# Reading a nanobody interface with a PilZ domain-containing protein

The target is a PilZ domain-containing protein from Hyphomicrobiales.

Target sequence: MSSAAPVINRHFLNKEESFMYDREANFPMEDTRNEARIEFTEKGMQHLSSRRCEIIKLSRSSALIGILTQFQLPQNFYLDIPSARIPLIGCLLRRVHANNIIEARFLRLLSERDLNRIFVYSTHPNHRNRTLDIYR

Starting nanobody, numbered sequentially rather than by an antibody scheme: DVQLQESGGGLVQAGGSLRLSCAASGSISSFEHMGWWRQAPGKEREFVARIYNDGDANLADSVKGRFTISIDSAENTLALQMNRLKPEDTAVYYCFARSDDSYWGQGTQVTVSS

Modelled complex:
Amino acid sequence: MSSAAPVINRHFLNKEESFMYDREANFPMEDTRNEARIEFTEKGMQHLSSRRCEIIKLSRSSALIGILTQFQLPQNFYLDIPSARIPLIGCLLRRVHANNIIEARFLRLLSERDLNRIFVYSTHPNHRNRTLDIYR
Amino acid sequence: DVQLQESGGGLVQAGGSLRLSCAASGSISSFEHMGWWRQAPGKEREFVARIYNDGDANLADSVKGRFTISIDSAENTLALQMNRLKPEDTAVYYCFARSDDSYWGQGTQVTVSS
């Protein structure tokens, strides 16, 4: 849980405001195209529900996600990107846009290693030449 | 019809260790991955760790460095070694396996007292 807000003098913000501002302001999203799943527990249920989705923009702190079918969107969920094999990403639903697009804020900041693992498996032209050549 | 059975839960002091096991009725190598989730009272079920059939694993940040996930193919069991336990680790721990479908155990209680 870290990152500085780039344009705000942080010593004037209280701790909670600084945390929120860091998470929302810090990282522009890049275009991508990754198959993913939204995983969540329905209220009162013992089972996880899982729905296919596609990540269309991604940053260290947030994602724009295309959902493939309508369902009642949970406020909290996990984002799983099976090809990337990174830990599930806890998410808060931020916004619901038209055309089956939602915006999610991550509850952890993705590392540069996490991003590279995701982008290597992206089918978006911007990532066509990436390789999974990352430190062990 | 896959059955998963957890064992190894219990009461432990903060700083202590526990090892959870999960026995599967079918071959563990047939799953894409297995893992552990946990649920504390009044909270949603939380991801803890998972391990793929090739041994690759990932863990939630809250447990990284303290918990280790492993598969014993000879015993056909999944294990979770939990070290340096904290009261915040108190929860029912559920074994999880995924192939085409998802399978869950009935859960085992872990209670960490201060």

Every structure and outcome here reflects a computed view of the interface, and none comes from a laboratory measurement.

## CDR2 and neighbouring CDR1

What happens when the binder's CDR2 takes two swaps, arginine 50 to tyrosine and aspartate 54 to proline?

The candidate scores far below the starting design, which remains the parent sequence. In the parent, binder Arg50 forms a salt bridge with target Asp80, hydrogen-bonds to the backbone of target Ile86 and rests against target Leu88, while binder Asp54 pairs with target Arg85. Both binder charges disappear, and proline may also distort the loop. The candidate has no reliable predicted placement, and the two effects cannot be separated.

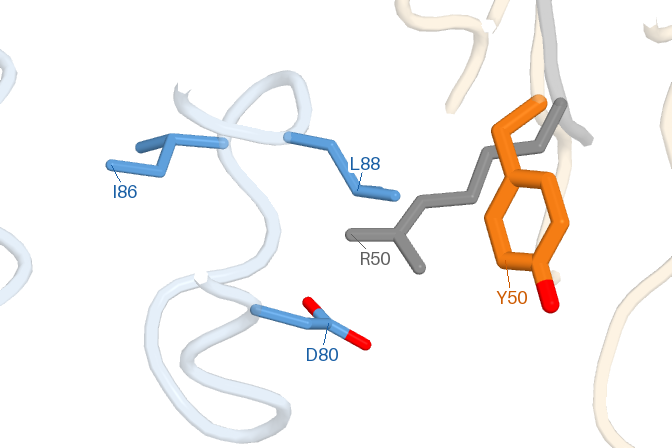
Arginine 50 to tyrosine is overlaid on the parent's pose, with the old side chain gray, the new one orange, and target Asp80, Ile86 and Leu88 blue. Here and below, any dashes link polar atoms that lie close in one sampled model; a bond that most other predictions lack is treated as absent in the text.

How does the binder fare with a single CDR2 swap, tyrosine 52 to aspartate?

Predicted binding is greatly reduced. Binder Tyr52 lies against target Arg85, and although aspartate might seem a natural partner for arginine, no dependable complex emerges with it. A broad ring beside Arg85 appears to be worth more here than another negative charge.

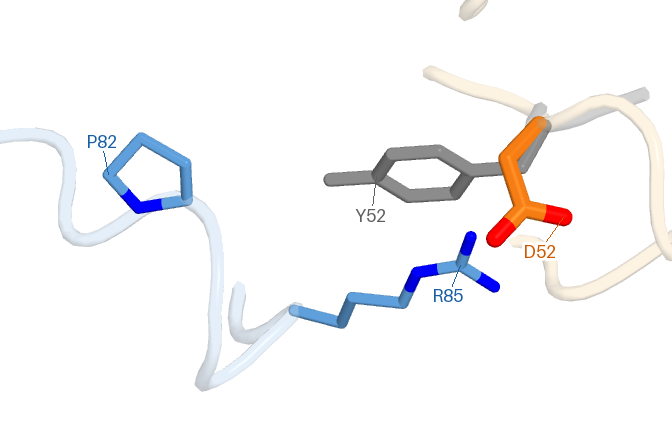
Tyrosine 52 to aspartate is overlaid on the parent's pose beside target Pro82 and Arg85.

What follows from changing isoleucine 28 to threonine in CDR1 and leucine 59 to phenylalanine in CDR2?

This candidate scores above the parent sequence, and both swaps are carried forward. Binder position 28 has no lasting contact with the target as either residue, and position 59 only grazes target Pro87 before and after. The contacts do not explain the gain, and neither swap can be credited alone.

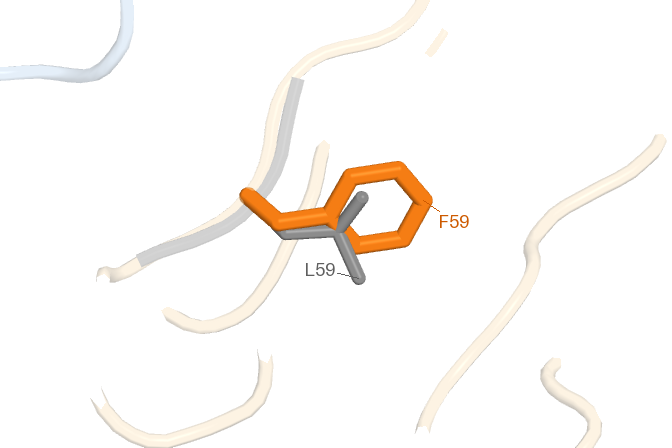
Leucine 59 to phenylalanine is shown, with no target residue near enough to draw.

Where does a candidate land with glutamate 32 to leucine in CDR1 and tyrosine 52 to aspartate in CDR2?

It scores far below the parent sequence. Binder Glu32 only brushes target Pro82, whereas Tyr52 leans on target Arg85; the new residues cannot be placed with confidence. Aspartate at 52 has already been costly alone, so this says little about Leu32.

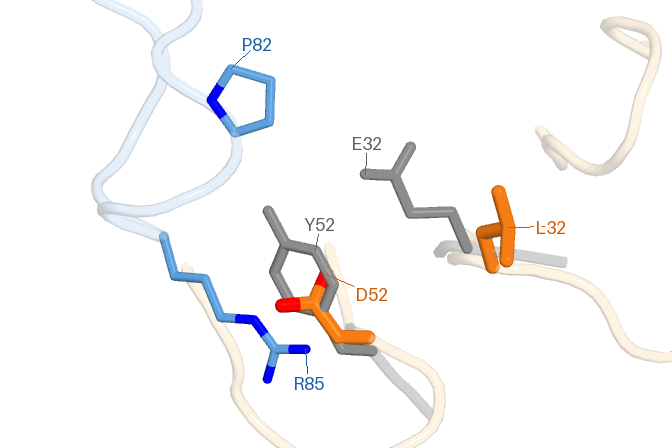
Tyrosine 52 to aspartate and glutamate 32 to leucine are overlaid on the parent's pose near target Pro82 and Arg85.

## CDR2 along the target's Arg85 loop

What is the effect of tyrosine 52 to arginine together with aspartate 56 to histidine?

There is a large reduction in predicted binding. In the parent, binder Tyr52 sits against target Arg85, and binder Asp56 forms salt bridges with target Arg85 and Arg117. Adding a positive charge while removing a negative one plausibly sets up repulsion with these arginines, though there is no trustworthy model of the new complex to show it.

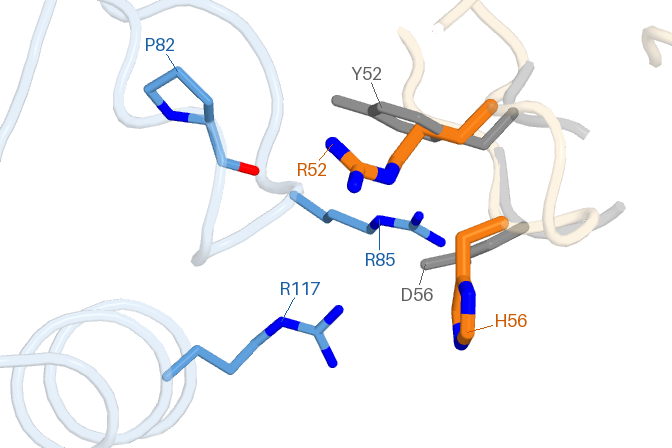
Tyrosine 52 to arginine and aspartate 56 to histidine are overlaid on the parent's pose with target Pro82, Arg85 and Arg117.

How does arginine 50 to leucine compare with the parent sequence?

It scores far lower. Binder Leu50 settles against target Pro87, but its hydrocarbon side chain cannot reproduce arginine's salt bridge to target Asp80 or its hydrogen bond to the Ile86 backbone. The contact with target Leu88 goes too.

The whole binder shifts. Its Tyr52 gains a hydrogen bond to the target Arg85 backbone, its Phe96 meets target Leu88, and its Arg98 pairs with target Asp80. Meanwhile, framework Trp37 leaves target Leu48, and framework Arg45 and Phe47 lose their hydrogen bonds to target Gln46 and Tyr78, respectively. Arg50 therefore seems to help hold the wider interface in register.

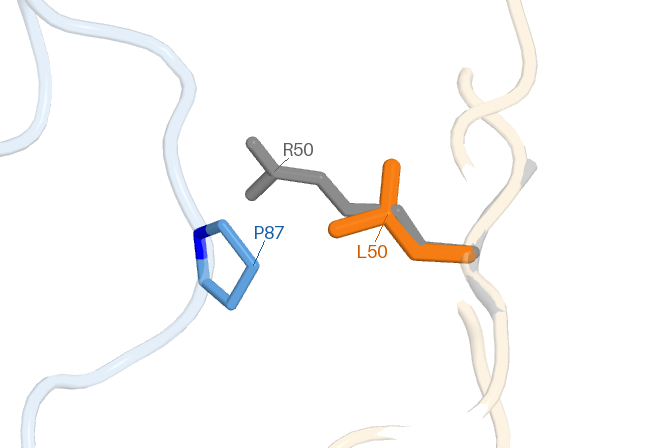
Arginine 50 to leucine is shown by target Pro87, with the old binder overlaid on the new pose.

What comes of pairing aspartate 54 to isoleucine with asparagine 58 to leucine?

Predicted binding is sharply reduced. Binder Asp54 normally pairs with target Arg85, while binder Asn58 hydrogen-bonds to that arginine's backbone and nestles against target Ile86 and Pro87. Neither nonpolar replacement can supply those polar links, which may be why the candidate finds no convincing position on the target.

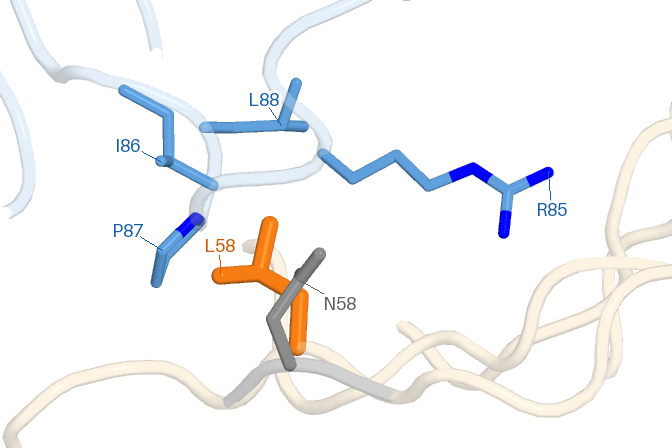
Asparagine 58 to leucine is overlaid on the parent's pose with target Arg85, Ile86, Pro87 and Leu88.

What does tyrosine 52 to glutamine do?

The candidate falls far below the parent sequence. Glutamine is neutral and can hydrogen-bond, but it lacks the ring that binder Tyr52 sets against target Arg85, and the modelled complex becomes uncertain. This suggests that the earlier cost of aspartate here is not simply a matter of charge.

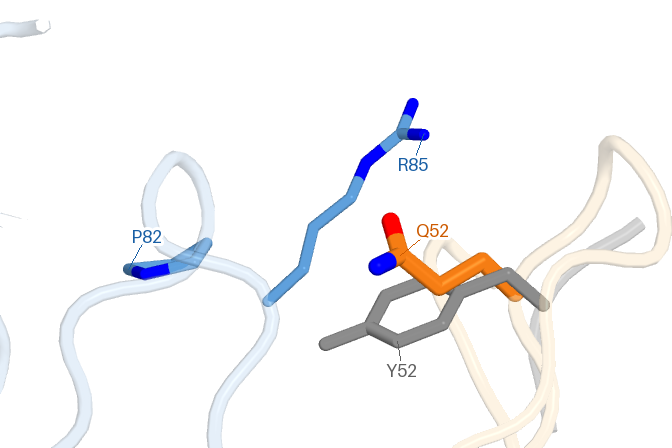
Tyrosine 52 to glutamine is shown with target Pro82 and Arg85.

How do the adjacent swaps asparagine 58 to aspartate and phenylalanine 59 to tyrosine turn out?

Together they greatly reduce predicted binding. Binder Asp58 still meets target Pro87 but loses asparagine's hydrogen bond to the Arg85 backbone and its contact with Ile86. Binder Tyr59 skims target Pro87 just as phenylalanine does, and framework Phe47 loses its packing against that proline. The likelier cause is at 58, since aspartate lacks the amide's hydrogen-bond donor, but the pair does not isolate it.

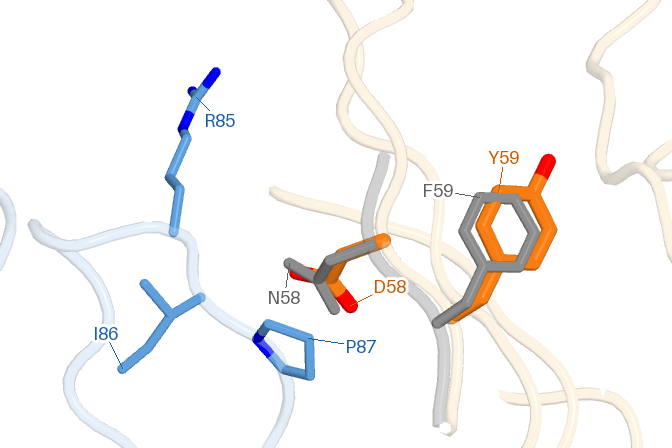
Asparagine 58 to aspartate and phenylalanine 59 to tyrosine are shown with target Arg85, Ile86 and Pro87.

What if arginine 50 to tyrosine is combined with aspartate 54 to alanine?

The result scores far below the parent sequence. The binder gives up the charges that pair with target Asp80 and Arg85, and no reliable arrangement is predicted. Alanine is gentler on a backbone than proline, so proline's rigidity is unlikely to be the whole explanation for the first candidate.

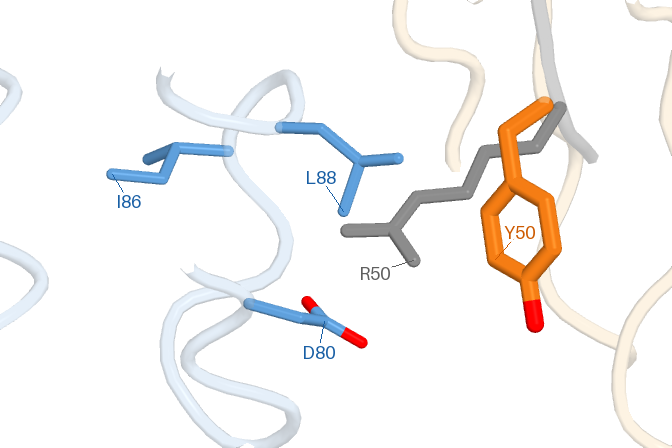
Arginine 50 to tyrosine is overlaid on the parent's pose near target Asp80, Ile86 and Leu88.

How does the interface respond to aspartate 54 to glycine?

Predicted binding drops by a wide margin. Binder Asp54 forms a salt bridge with target Arg85, whereas Gly54 keeps no consistent contact with the target. This lone swap shows that position 54 matters in its own right, probably through that charge pair, although glycine may also loosen the loop.

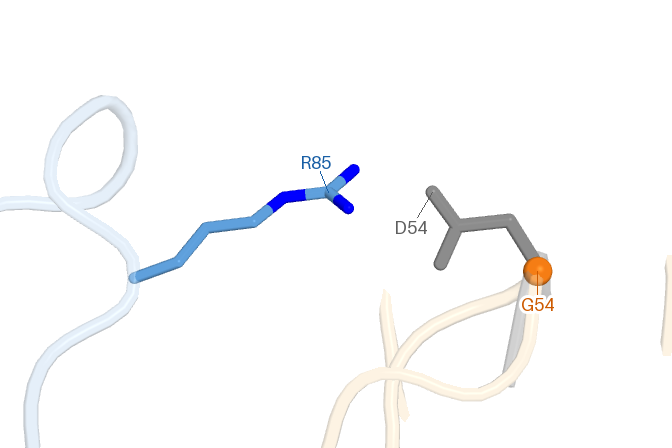
Aspartate 54 to glycine is shown beside target Arg85.

## CDR1 at position 33

What is the outcome of histidine 33 to phenylalanine in CDR1?

Predicted binding is improved, and this candidate becomes the parent sequence. Binder His33 has no persistent target contact, and Phe33 only just reaches target Asp80. Elsewhere, binder Tyr52 gains a hydrogen bond to the target Pro82 backbone and framework Arg45 gains one to target His47, while binder Arg50 no longer rests on target Leu88. The larger, nonpolar ring may act by adjusting its neighbours more than by gripping the target itself.

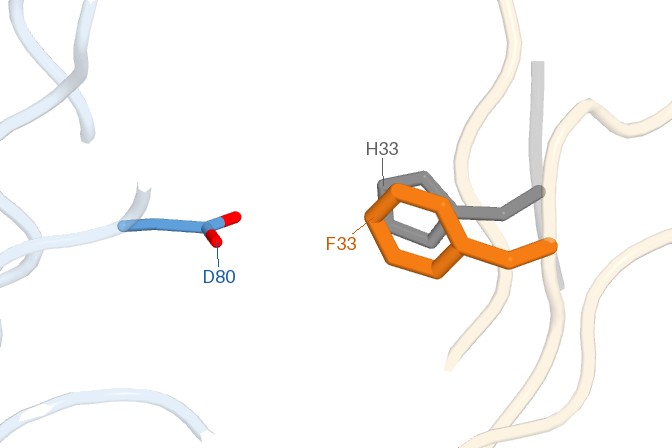
Histidine 33 to phenylalanine is shown beside target Asp80.

## CDR2 from position 50 to 58

Where does asparagine 58 to leucine, on its own, leave the design?

It scores far below the parent sequence. Binder Leu58 lies against target Arg85 and Ile86, but asparagine's hydrogen bond to the Arg85 backbone and its contact with Pro87 are gone. Framework Phe47 comes away from target Tyr78 and Pro87, and framework Arg45 loses its bond to target His47.

In CDR3, binder Arg98 gains contacts with target Arg37, Ser50 and Asp80, yet these do not compensate. Leucine and aspartate both lack a side-chain hydrogen-bond donor, which points to that donor as the useful feature at 58.

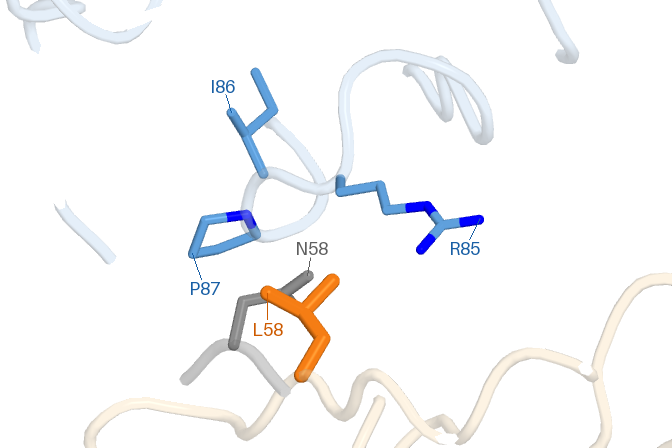
Asparagine 58 to leucine is shown with target Arg85, Ile86 and Pro87.

How does tyrosine 52 to asparagine fare?

Predicted binding is much reduced. Binder Tyr52 now hydrogen-bonds to the target Pro82 backbone as well as lying against Arg85. Asparagine is probably too small to do both jobs, and its position at the interface cannot be reliably modelled.

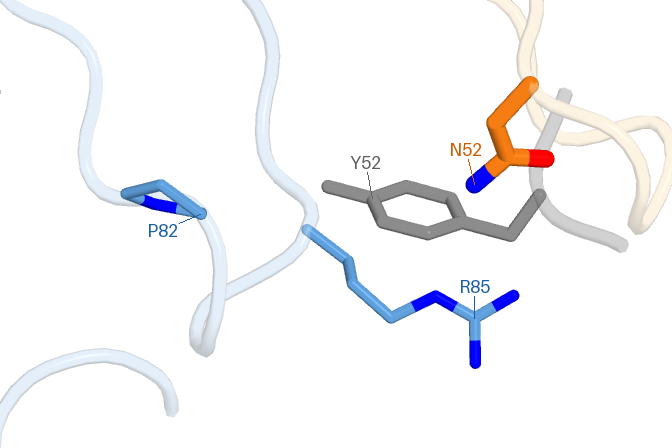
Tyrosine 52 to asparagine is shown with target Pro82 and Arg85.

What results from arginine 50 to phenylalanine plus tyrosine 52 to alanine?

The candidate ends up far below the parent sequence. Binder Phe50 cannot make arginine's polar links to target Asp80 and Ile86, and Ala52 has neither the hydroxyl nor the ring that tyrosine offers target Pro82 and Arg85. No credible complex is predicted, so a ring at 50 does not appear to make up for what is removed.

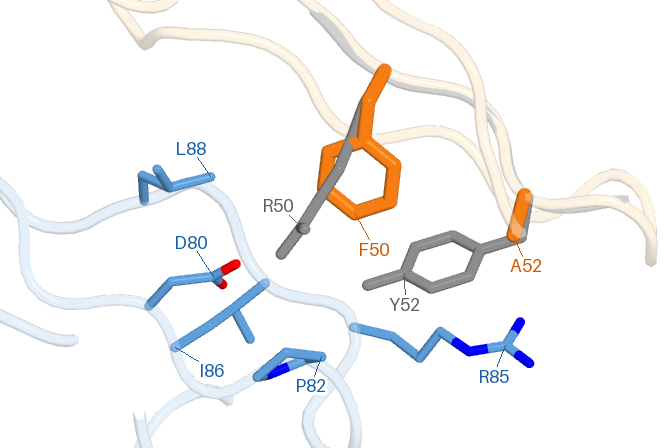
Arginine 50 to phenylalanine and tyrosine 52 to alanine are overlaid on the parent's pose with target Asp80, Pro82, Arg85, Ile86 and Leu88.

What happens with aspartate 56 to glutamate and alanine 57 to proline?

This pair scores above the parent sequence, and both swaps are kept. Binder Glu56 preserves the salt bridges to target Arg85 and Arg117, and its longer side chain also lies along Arg85. Binder position 57 makes no regular target contact before or after, while Tyr52 now presses against target Pro82. Glutamate's reach may help, and proline may stiffen the loop in a useful shape, but their shares are unknown.

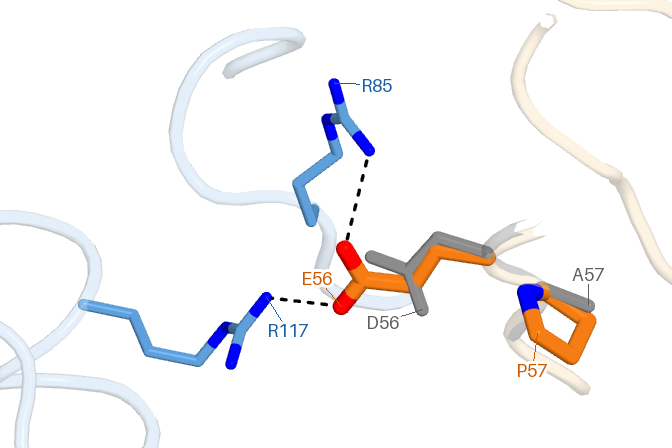
Aspartate 56 to glutamate and alanine 57 to proline are shown with target Arg85 and Arg117.

How does tyrosine 52 to lysine affect the design?

Predicted binding is heavily reduced, so the parent sequence stands. Binder Tyr52 fits against target Pro82 and Arg85 and hydrogen-bonds to the Pro82 backbone; with lysine, the binder has no dependable placement. Repulsion from target Arg85 may contribute, but acidic and neutral replacements also fare poorly, making the loss of tyrosine's shape the likelier common cause.

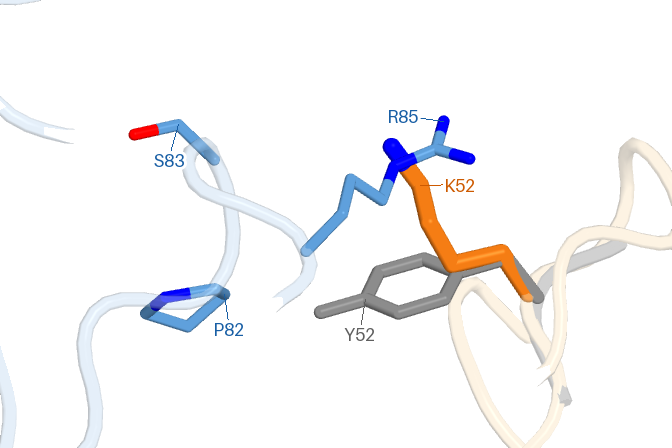
Tyrosine 52 to lysine is overlaid on the parent's pose with target Pro82, Ser83 and Arg85.

## The whole interface

The best design carries isoleucine 28 to threonine, histidine 33 to phenylalanine, aspartate 56 to glutamate, alanine 57 to proline and leucine 59 to phenylalanine. It scores far above the starting design, and its interface is predicted with confidence.

Final sequence: DVQLQESGGGLVQAGGSLRLSCAASGSTSSFEFMGWWRQAPGKEREFVARIYNDGEPNFADSVKGRFTISIDSAENTLALQMNRLKPEDTAVYYCFARSDDSYWGQGTQVTVSS

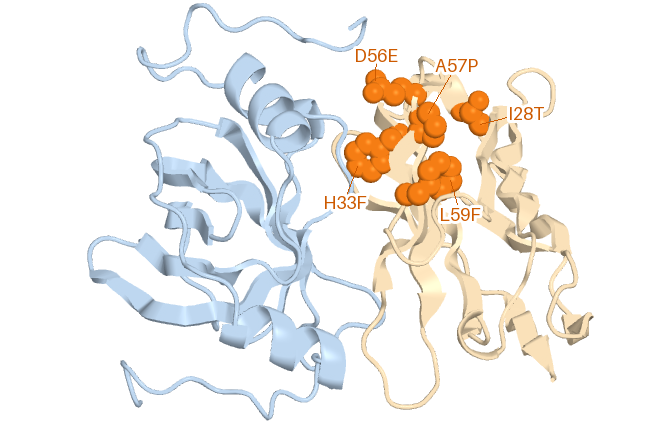
The final complex is shown with the target pale blue, the binder pale orange, and side chains that differ from the start as orange spheres.

The predictions favor a binder whose CDR2 complements the target from Asp80 to Pro87. They favor arginine at 50, for target Asp80 and the Ile86 backbone, and tyrosine at 52, against target Pro82 and Arg85, though no other aromatic residue is tested there. Acidic side chains at binder positions 54 and 56 suit target Arg85, with 56 also reaching Arg117. Asparagine at 58 supplies hydrogen bonds to the target backbone at Arg85 and Ile86.

The modelled interface also relies on binder residues that no swap probes. Aromatic Trp37, Phe47, Tyr94 and Trp104 together cover target His47, Leu48, Tyr78, Pro87 and Leu88. Binder Glu44 hydrogen-bonds to target Thr41, and binder Arg45 to target Gln46 and His47. Binder Arg98 pairs with target Glu39 despite sitting near the like-charged Arg37.

The predicted gains come from changes that preserve this chemistry: phenylalanine at 33, Thr28 with Phe59, and Glu56 with Pro57. The predictions argue against removing the charge at 50 or 54, putting a nonaromatic residue at 52, giving up the amide at 58, or making the binder more positive where it faces the target's Arg85 and Arg117.